# Recognizing a Rossmann-fold oxidoreductase with a minibinder

The target is an *Alkalibacterium* protein of the oxidoreductase family with an NAD-binding Rossmann fold, possibly a single domain of it. The site is a largely hydrophobic patch of β-strands, bordered by a helix and loops.

Target sequence: MCKIKWAIIGSGDAAHQFASQFEDAHAELTGVASTTLQKAFEFSTRFNIKKAYGTYEELAIDPEIDILYIAPTNHSHYTNMLMALNAGKHVFYENSIALNNQQLDEVLTLAQKKNLLVAETMTIHDLLLYKDLTEETETGQDGDHSKALAYEINSITHTLLTEKDFTSRCHHRSQ

The starting binder has 67 residues and meets the site mainly through its third helix.

Starting sequence: SILDAVRELKRAAEAKGEPRFRDPERDAEAMEREVLGMSEEERARNSMRLKISIFTFKVRFFDKVNQ

Predicted starting complex, target first:
Amino acid sequence: MCKIKWAIIGSGDAAHQFASQFEDAHAELTGVASTTLQKAFEFSTRFNIKKAYGTYEELAIDPEIDILYIAPTNHSHYTNMLMALNAGKHVFYENSIALNNQQLDEVLTLAQKKNLLVAETMTIHDLLLYKDLTEETETGQDGDHSKALAYEINSITHTLLTEKDFTSRCHHRSQ
Amino acid sequence: SILDAVRELKRAAEAKGEPRFRDPERDAEAMEREVLGMSEEERARNSMRLKISIFTFKVRFFDKVNQ
Repeated sequence: MCKIKWAIIGSGDAAHQFASQFEDAHAELTGVASTTLQKAFEFSTRFNIKKAYGTYEELAIDPEIDILYIAPTNHSHYTNMLMALNAGKHVFYENSIALNNQQLDEVLTLAQKKNLLVAETMTIHDLLLYKDLTEETETGQDGDHSKALAYEINSITHTLLTEKDFTSRCHHRSQ
Repeated sequence: SILDAVRELKRAAEAKGEPRFRDPERDAEAMEREVLGMSEEERARNSMRLKISIFTFKVRFFDKVNQ
């Protein structure tokens, strides 16, 4: 079984809460980066994380990592998100400091071009529990959950079908 | 092509020895049912864990959709 490898950019309070709630059978928390190696090492020891980096850039280029969680830091979210995307990493980010519209457009355009997923913590929270009413036909009264799931699947499928890399996968999986 | 991708998804689901099981859309529905089985208080306490699971699923689906 091939686990999705997550790593954390930042070691503050939001990063601590993220790590403390990190639990999923298909995911592993593999790395953490802070502004110094000492801070990253202390964080890694507390949460049993196997890799600690004293710069964000060293973590971002680690080929083992699939997803970067970007916590609030004293550096720009915009800079950290571009760094992550340019290194080929999916991005999950804390929106404690808002990107302006131009910065957000640039980030999302780059993610689409590189075939990477980006989600903000508040937005993804709503995806399973949020009623999407883009198509509501009154005749399908109990169809709201099915419509929301179909919309989410169609969004994922559309992304995969417009990007040619969706057939890449962990090679040691059989099924 | 879009048709090829749809065919691959259906073929993968059937090839796993689960031909009566749903395609990948049904996997998303199963995840939603699990979350809906939680109370509002349980969902609030598990908010970040659930977000981690949802995004992990999207990346798994994105990176590991059938060959």

All structures and binding outcomes here come from calculation, not experiment. Each trial mutates the binder and is compared with the parent sequence, the best design so far.

## The strand face and the binder's first helix

Trial 1 combines Ala5 to Met with Phe55 to Leu, and computed binding falls sharply. In the third helix, Phe55 lies against target Trp6, Ile67, His90, Val91, Phe92, Leu117, Ala119 and Ile124. Leucine keeps only Trp6, Phe92 and Ala119, and the binder docks differently. Met5, in the first helix, grazes target Leu117 where alanine had no steady contact. An underfilled pocket is a plausible cause, although the mutations are not separated.

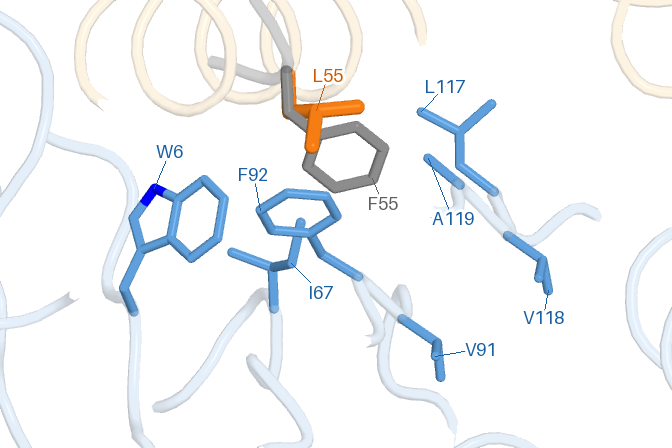
Phe55 to Leu near target Trp6, Phe92 and Ala119, with the old side chain gray, the new one orange and target residues blue. Dashes in these pictures mark polar contacts in a single prediction; a bond that most other predictions lack is treated as absent in the text.

In trial 2, Arg7 to Gln is predicted to bind more weakly. Neither side chain holds a contact with the target from this first-helix position. The pose shifts, but contacts do not explain the loss.

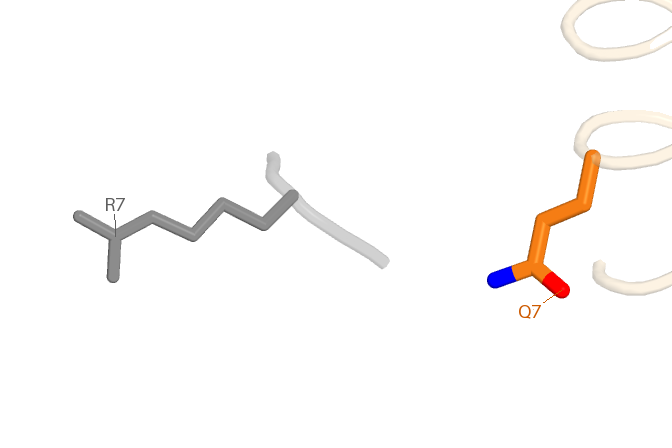
Arg7 to Gln, with the old binder overlaid on the new pose and no target residue close enough to draw.

## The His125 rim and the supporting helices

Trial 3, Ser47 to Ala, is predicted to destabilize the complex. The third-helix serine hydrogen-bonds to target His125, whereas alanine lacks the hydroxyl and makes no lasting contact. The binder adopts a different pose, suggesting that the bond helps orient this parent.

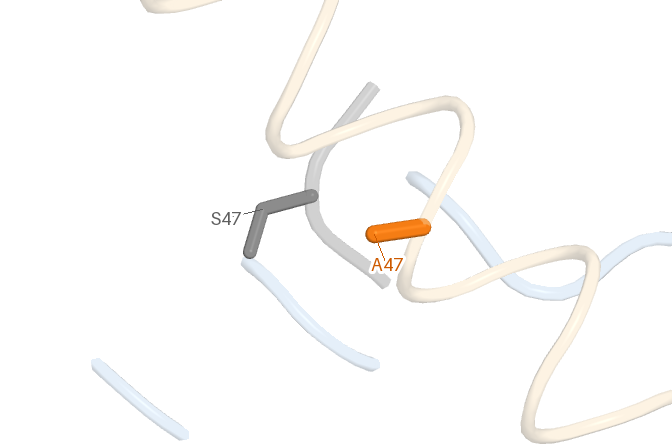
Ser47 to Ala, with the old binder overlaid and no target residue within drawing range.

Trial 4 pairs Arg7 to Gln with Glu14 to Arg, and computed binding goes up. Both first-helix positions lack steady target contacts before and after, though the pose moves. Since Gln7 alone lowered computed binding, Arg14 appears to make the difference in this pairing, for reasons the contacts do not reveal. Both mutations enter the parent sequence.

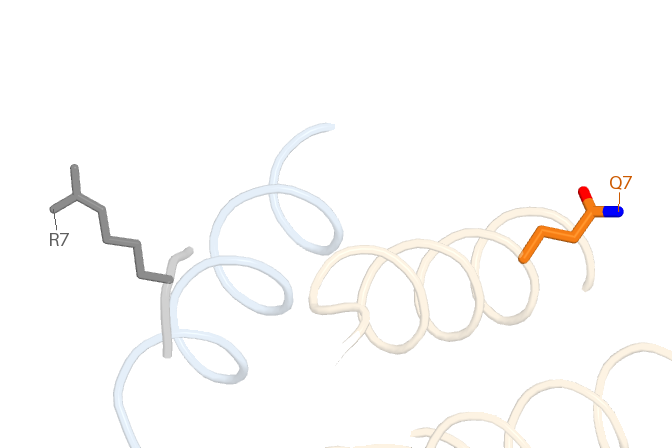
Arg7 to Gln in the double mutant, with the old binder overlaid and no target residue near enough to show.

Asp23 to Glu, in trial 5, is predicted to be advantageous. This second-helix residue keeps its charge, lengthens by one methylene and still has no stable target contact. The pose adjusts and binder Lys51 loses its packing against target Ile124, neither of which accounts for the gain. Glu23 is carried forward.

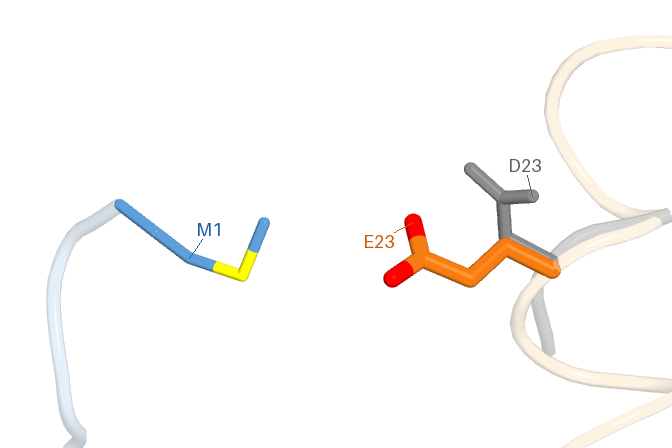
Asp23 to Glu near target Met1, with the old binder overlaid.

## The strand edge around Ile4

Trial 6 introduces Glu8 to Thr and Val59 to Met, and the variant is predicted to bind far more weakly. In the first helix, threonine gives up the glutamate's packing against target Leu161. In the third, methionine touches the same target residues as valine: Ile4, Ile67 and His90. The longer chain may crowd that space and shift the pose, but either mutation could be responsible.

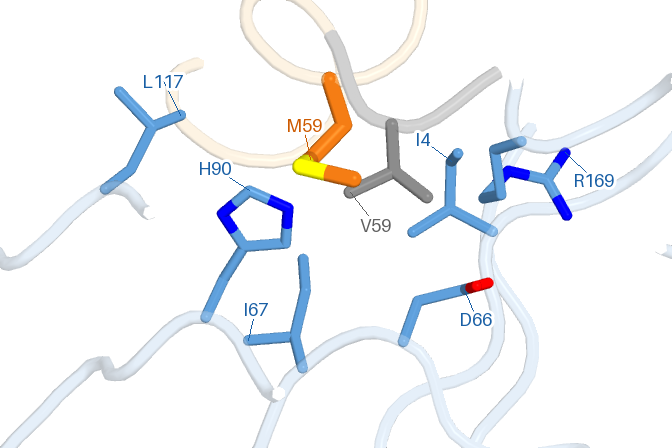
Val59 to Met among target Ile4, Ile67 and His90.

With Thr56 to Met in trial 7, computed binding goes down. The third-helix threonine packs against target Ile4, His26 and Ala27 and hydrogen-bonds to Trp6. Methionine keeps that packing and adds Trp6 and Asp24, but loses the bond. As the pose shifts, new contacts form elsewhere, including backbone hydrogen bonds with target Gln21, while binder Phe55 leaves Val91 and binder Arg60 leaves Ile4. A small, well-placed hydroxyl seems to be worth more here than extra bulk.

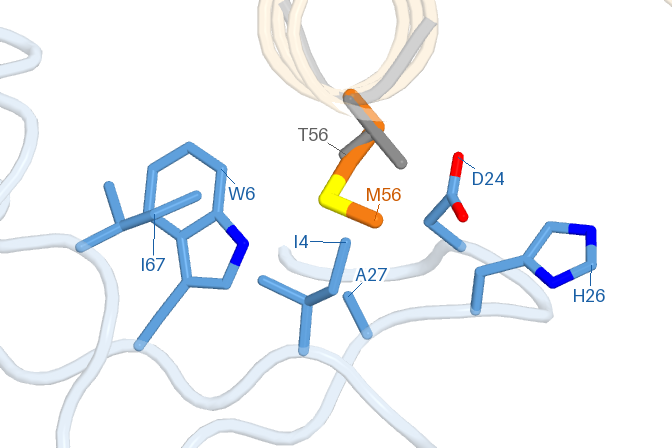
Thr56 to Met beside target Ile4, Trp6 and His26, with the old binder overlaid.

## The Thr121 and Asn115 loops and the periphery

Trial 8, Lys51 to Ile, is predicted to be severely damaging. Lysine reaches from the third helix to target Thr121. Isoleucine instead meets target Phe92, Ile124, His125 and Leu128, and the pose moves. Its short, β-branched shape may seat the helix poorly despite the added hydrophobic contact.

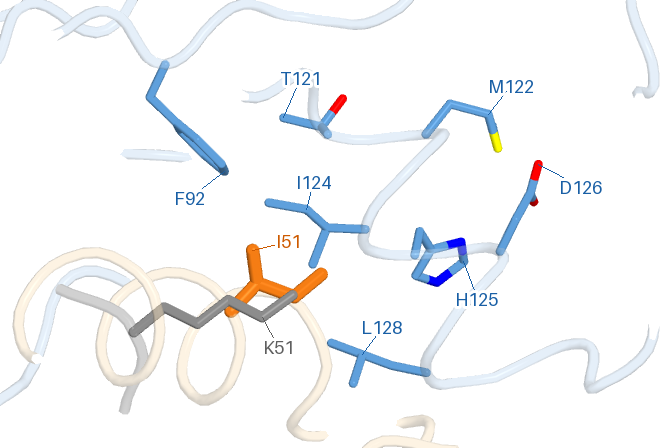
Lys51 to Ile near target Phe92, Thr121, Ile124 and His125.

In trial 9, Phe62 to Gln is predicted to stabilize the complex. Near the end of the third helix, phenylalanine rests on target His90, Asn115 and Leu117. Glutamine keeps the Leu117 contact and hydrogen-bonds to the Asn115 backbone, while a shift in pose returns binder Lys51 to target Ile124. An amide probably suits this edge because it can both pack and satisfy a backbone polar group. Gln62 joins the parent sequence.

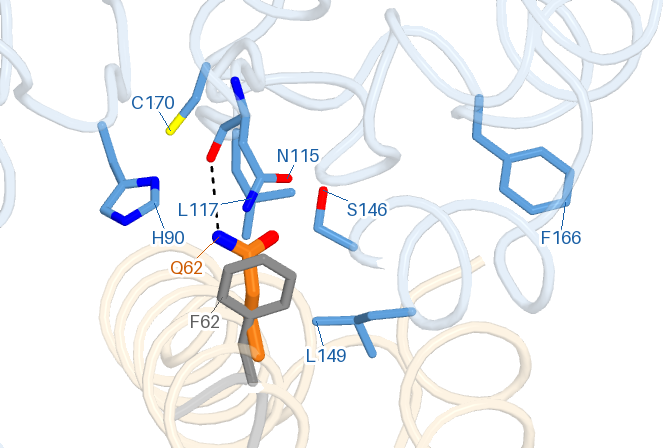
Phe62 to Gln beside target His90, Asn115 and Leu117.

Glu8 to Gly, in trial 10, leaves computed binding about level. In this parent, Glu8 no longer has a steady target contact, and glycine makes none, so there is apparently little to lose. The pose shifts and binder Ile2 meets target His125, but the parent sequence stays.

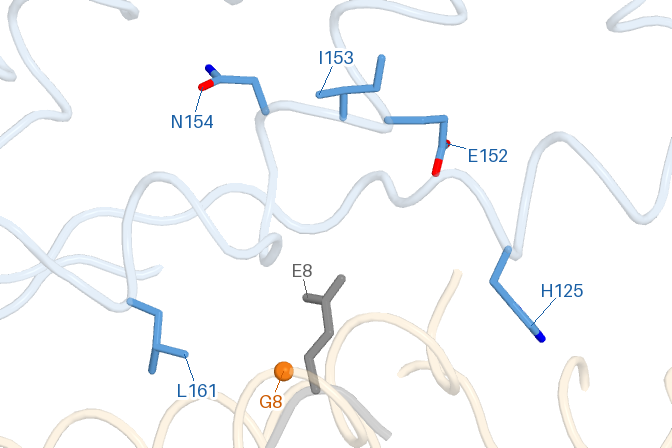
Glu8 to Gly, with target His125, Glu152 and Leu161 nearby.

Trial 11, Lys51 to Tyr, is predicted to be tolerated, with no real gain. Lysine now hydrogen-bonds to the backbone of target Thr121 and packs against Thr121 and Ile124. Tyrosine trades the bond and Ile124 for target Phe92 and Met122, and binder Asn66 picks up target Lys164. Positive charge thus seems dispensable. What lysine and tyrosine share, and isoleucine lacked in an earlier parent, is the reach to Thr121. Lys51 is retained.

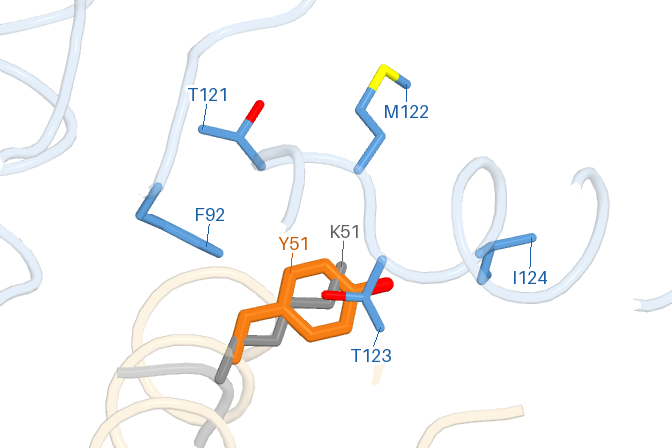
Lys51 to Tyr beside target Phe92, Thr121 and Met122.

Computed binding is essentially unchanged in trial 12, Glu8 to Asp. The pose moves, but neither acid engages the target steadily, consistent with a permissive position in this parent. Glu8 remains.

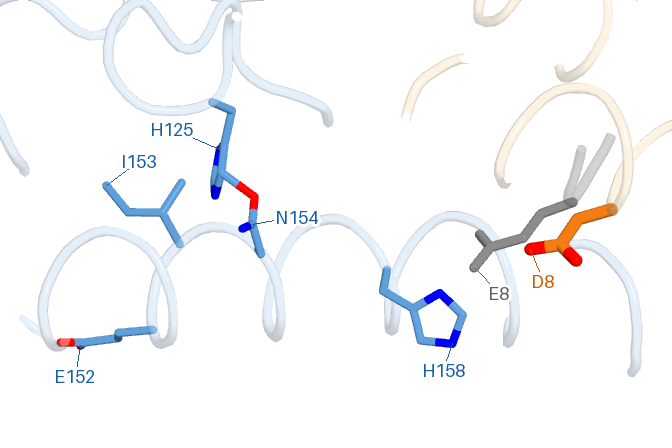
Glu8 to Asp near target His125, Glu152 and His158.

## Along the third helix

In trial 13, Phe61 to Trp is predicted to destabilize the complex greatly. Neither ring has a persistent target contact, so direct interactions offer no explanation. The pose shifts, perhaps because the larger indole disturbs the binder's own packing.

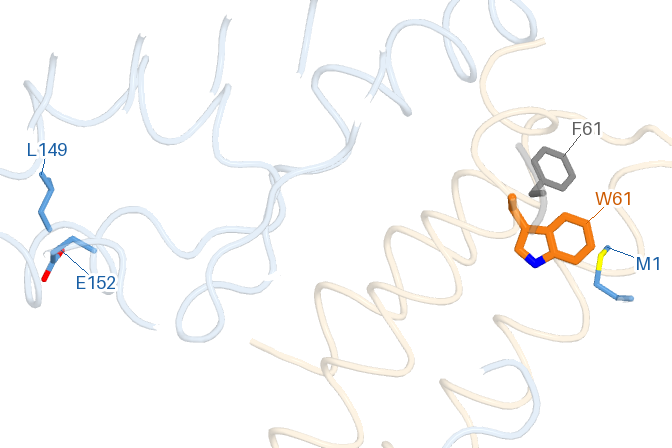
Phe61 to Trp near target Met1, Leu149 and Glu152.

The Phe55 to His variant of trial 14 is predicted to bind much more weakly. Phenylalanine fills the pocket lined by target Trp6, Ile67, His90, Val91, Phe92, Leu117 and Ala119; with histidine, the binder cannot be placed reliably. A smaller, polar ring is probably costly to bury here. Together with the leucine variant, this suggests that both size and hydrophobicity matter.

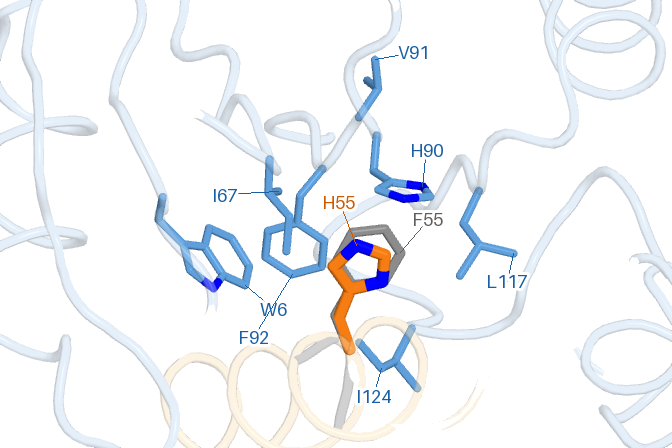
Phe55 to His among target Trp6, Ile67 and Phe92, with the variant overlaid on the parent's pose.

Trial 15 brings together Glu23 to Asp and Gln62 to Arg, and computed binding drops steeply. Binder position 23 stays without steady contact. Arginine still touches target Leu117 but lacks glutamine's bond to the Asn115 backbone, and the pose shifts. Both mutations remove an earlier predicted gain, so their shares cannot be assigned.

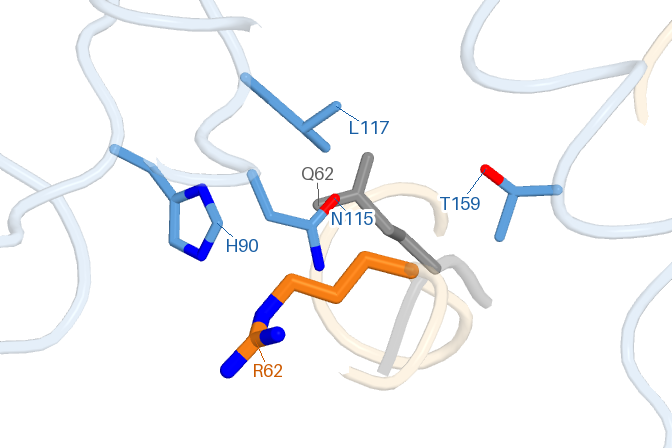
Gln62 to Arg near target His90, Asn115 and Leu117, with the old binder overlaid.

## The whole interface

The best design is that of trial 9, carrying Arg7 to Gln, Glu14 to Arg, Asp23 to Glu and Phe62 to Gln. It is predicted to bind far more tightly than the start, with a confidently modelled interface.

Final sequence: SILDAVQELKRAARAKGEPRFREPERDAEAMEREVLGMSEEERARNSMRLKISIFTFKVRFQDKVNQ

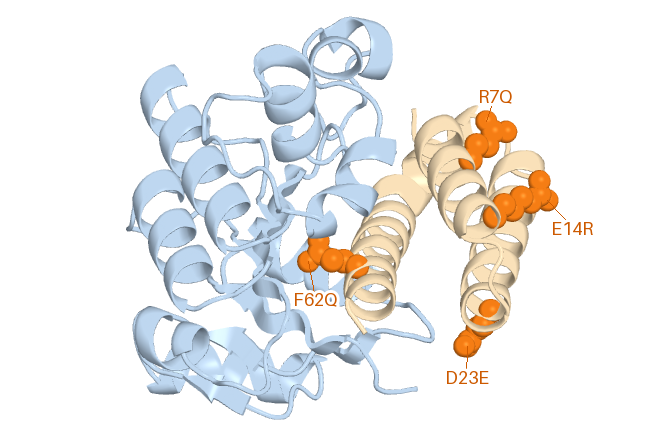
The final complex, with the target pale blue, the binder pale orange and side chains that differ from the start as orange spheres.

The predictions favor a helix laid across the target's strands, centered on a large nonpolar ring at binder position 55. Around it, they favor a small hydroxyl at 56 for target Trp6, a long side chain at 51 that reaches target Thr121, and an amide at 62 for the target Asn115 backbone. Compact valine is the safer choice at 59. Binder Met48 and Ile52 add packing around target Phe18, and Ser53 hydrogen-bonds to target Asp24, though none of these three was varied.

The predictions argue against smaller or polar residues at binder position 55, methionine at 56, isoleucine at 51 and tryptophan at 61. Alanine at 47 is also disfavored in the starting design, although the serine's bond is absent from the final model. Away from the contact surface, they favor Glu23 and the Gln7–Arg14 pair, so positions that do not touch the target still deserve attention.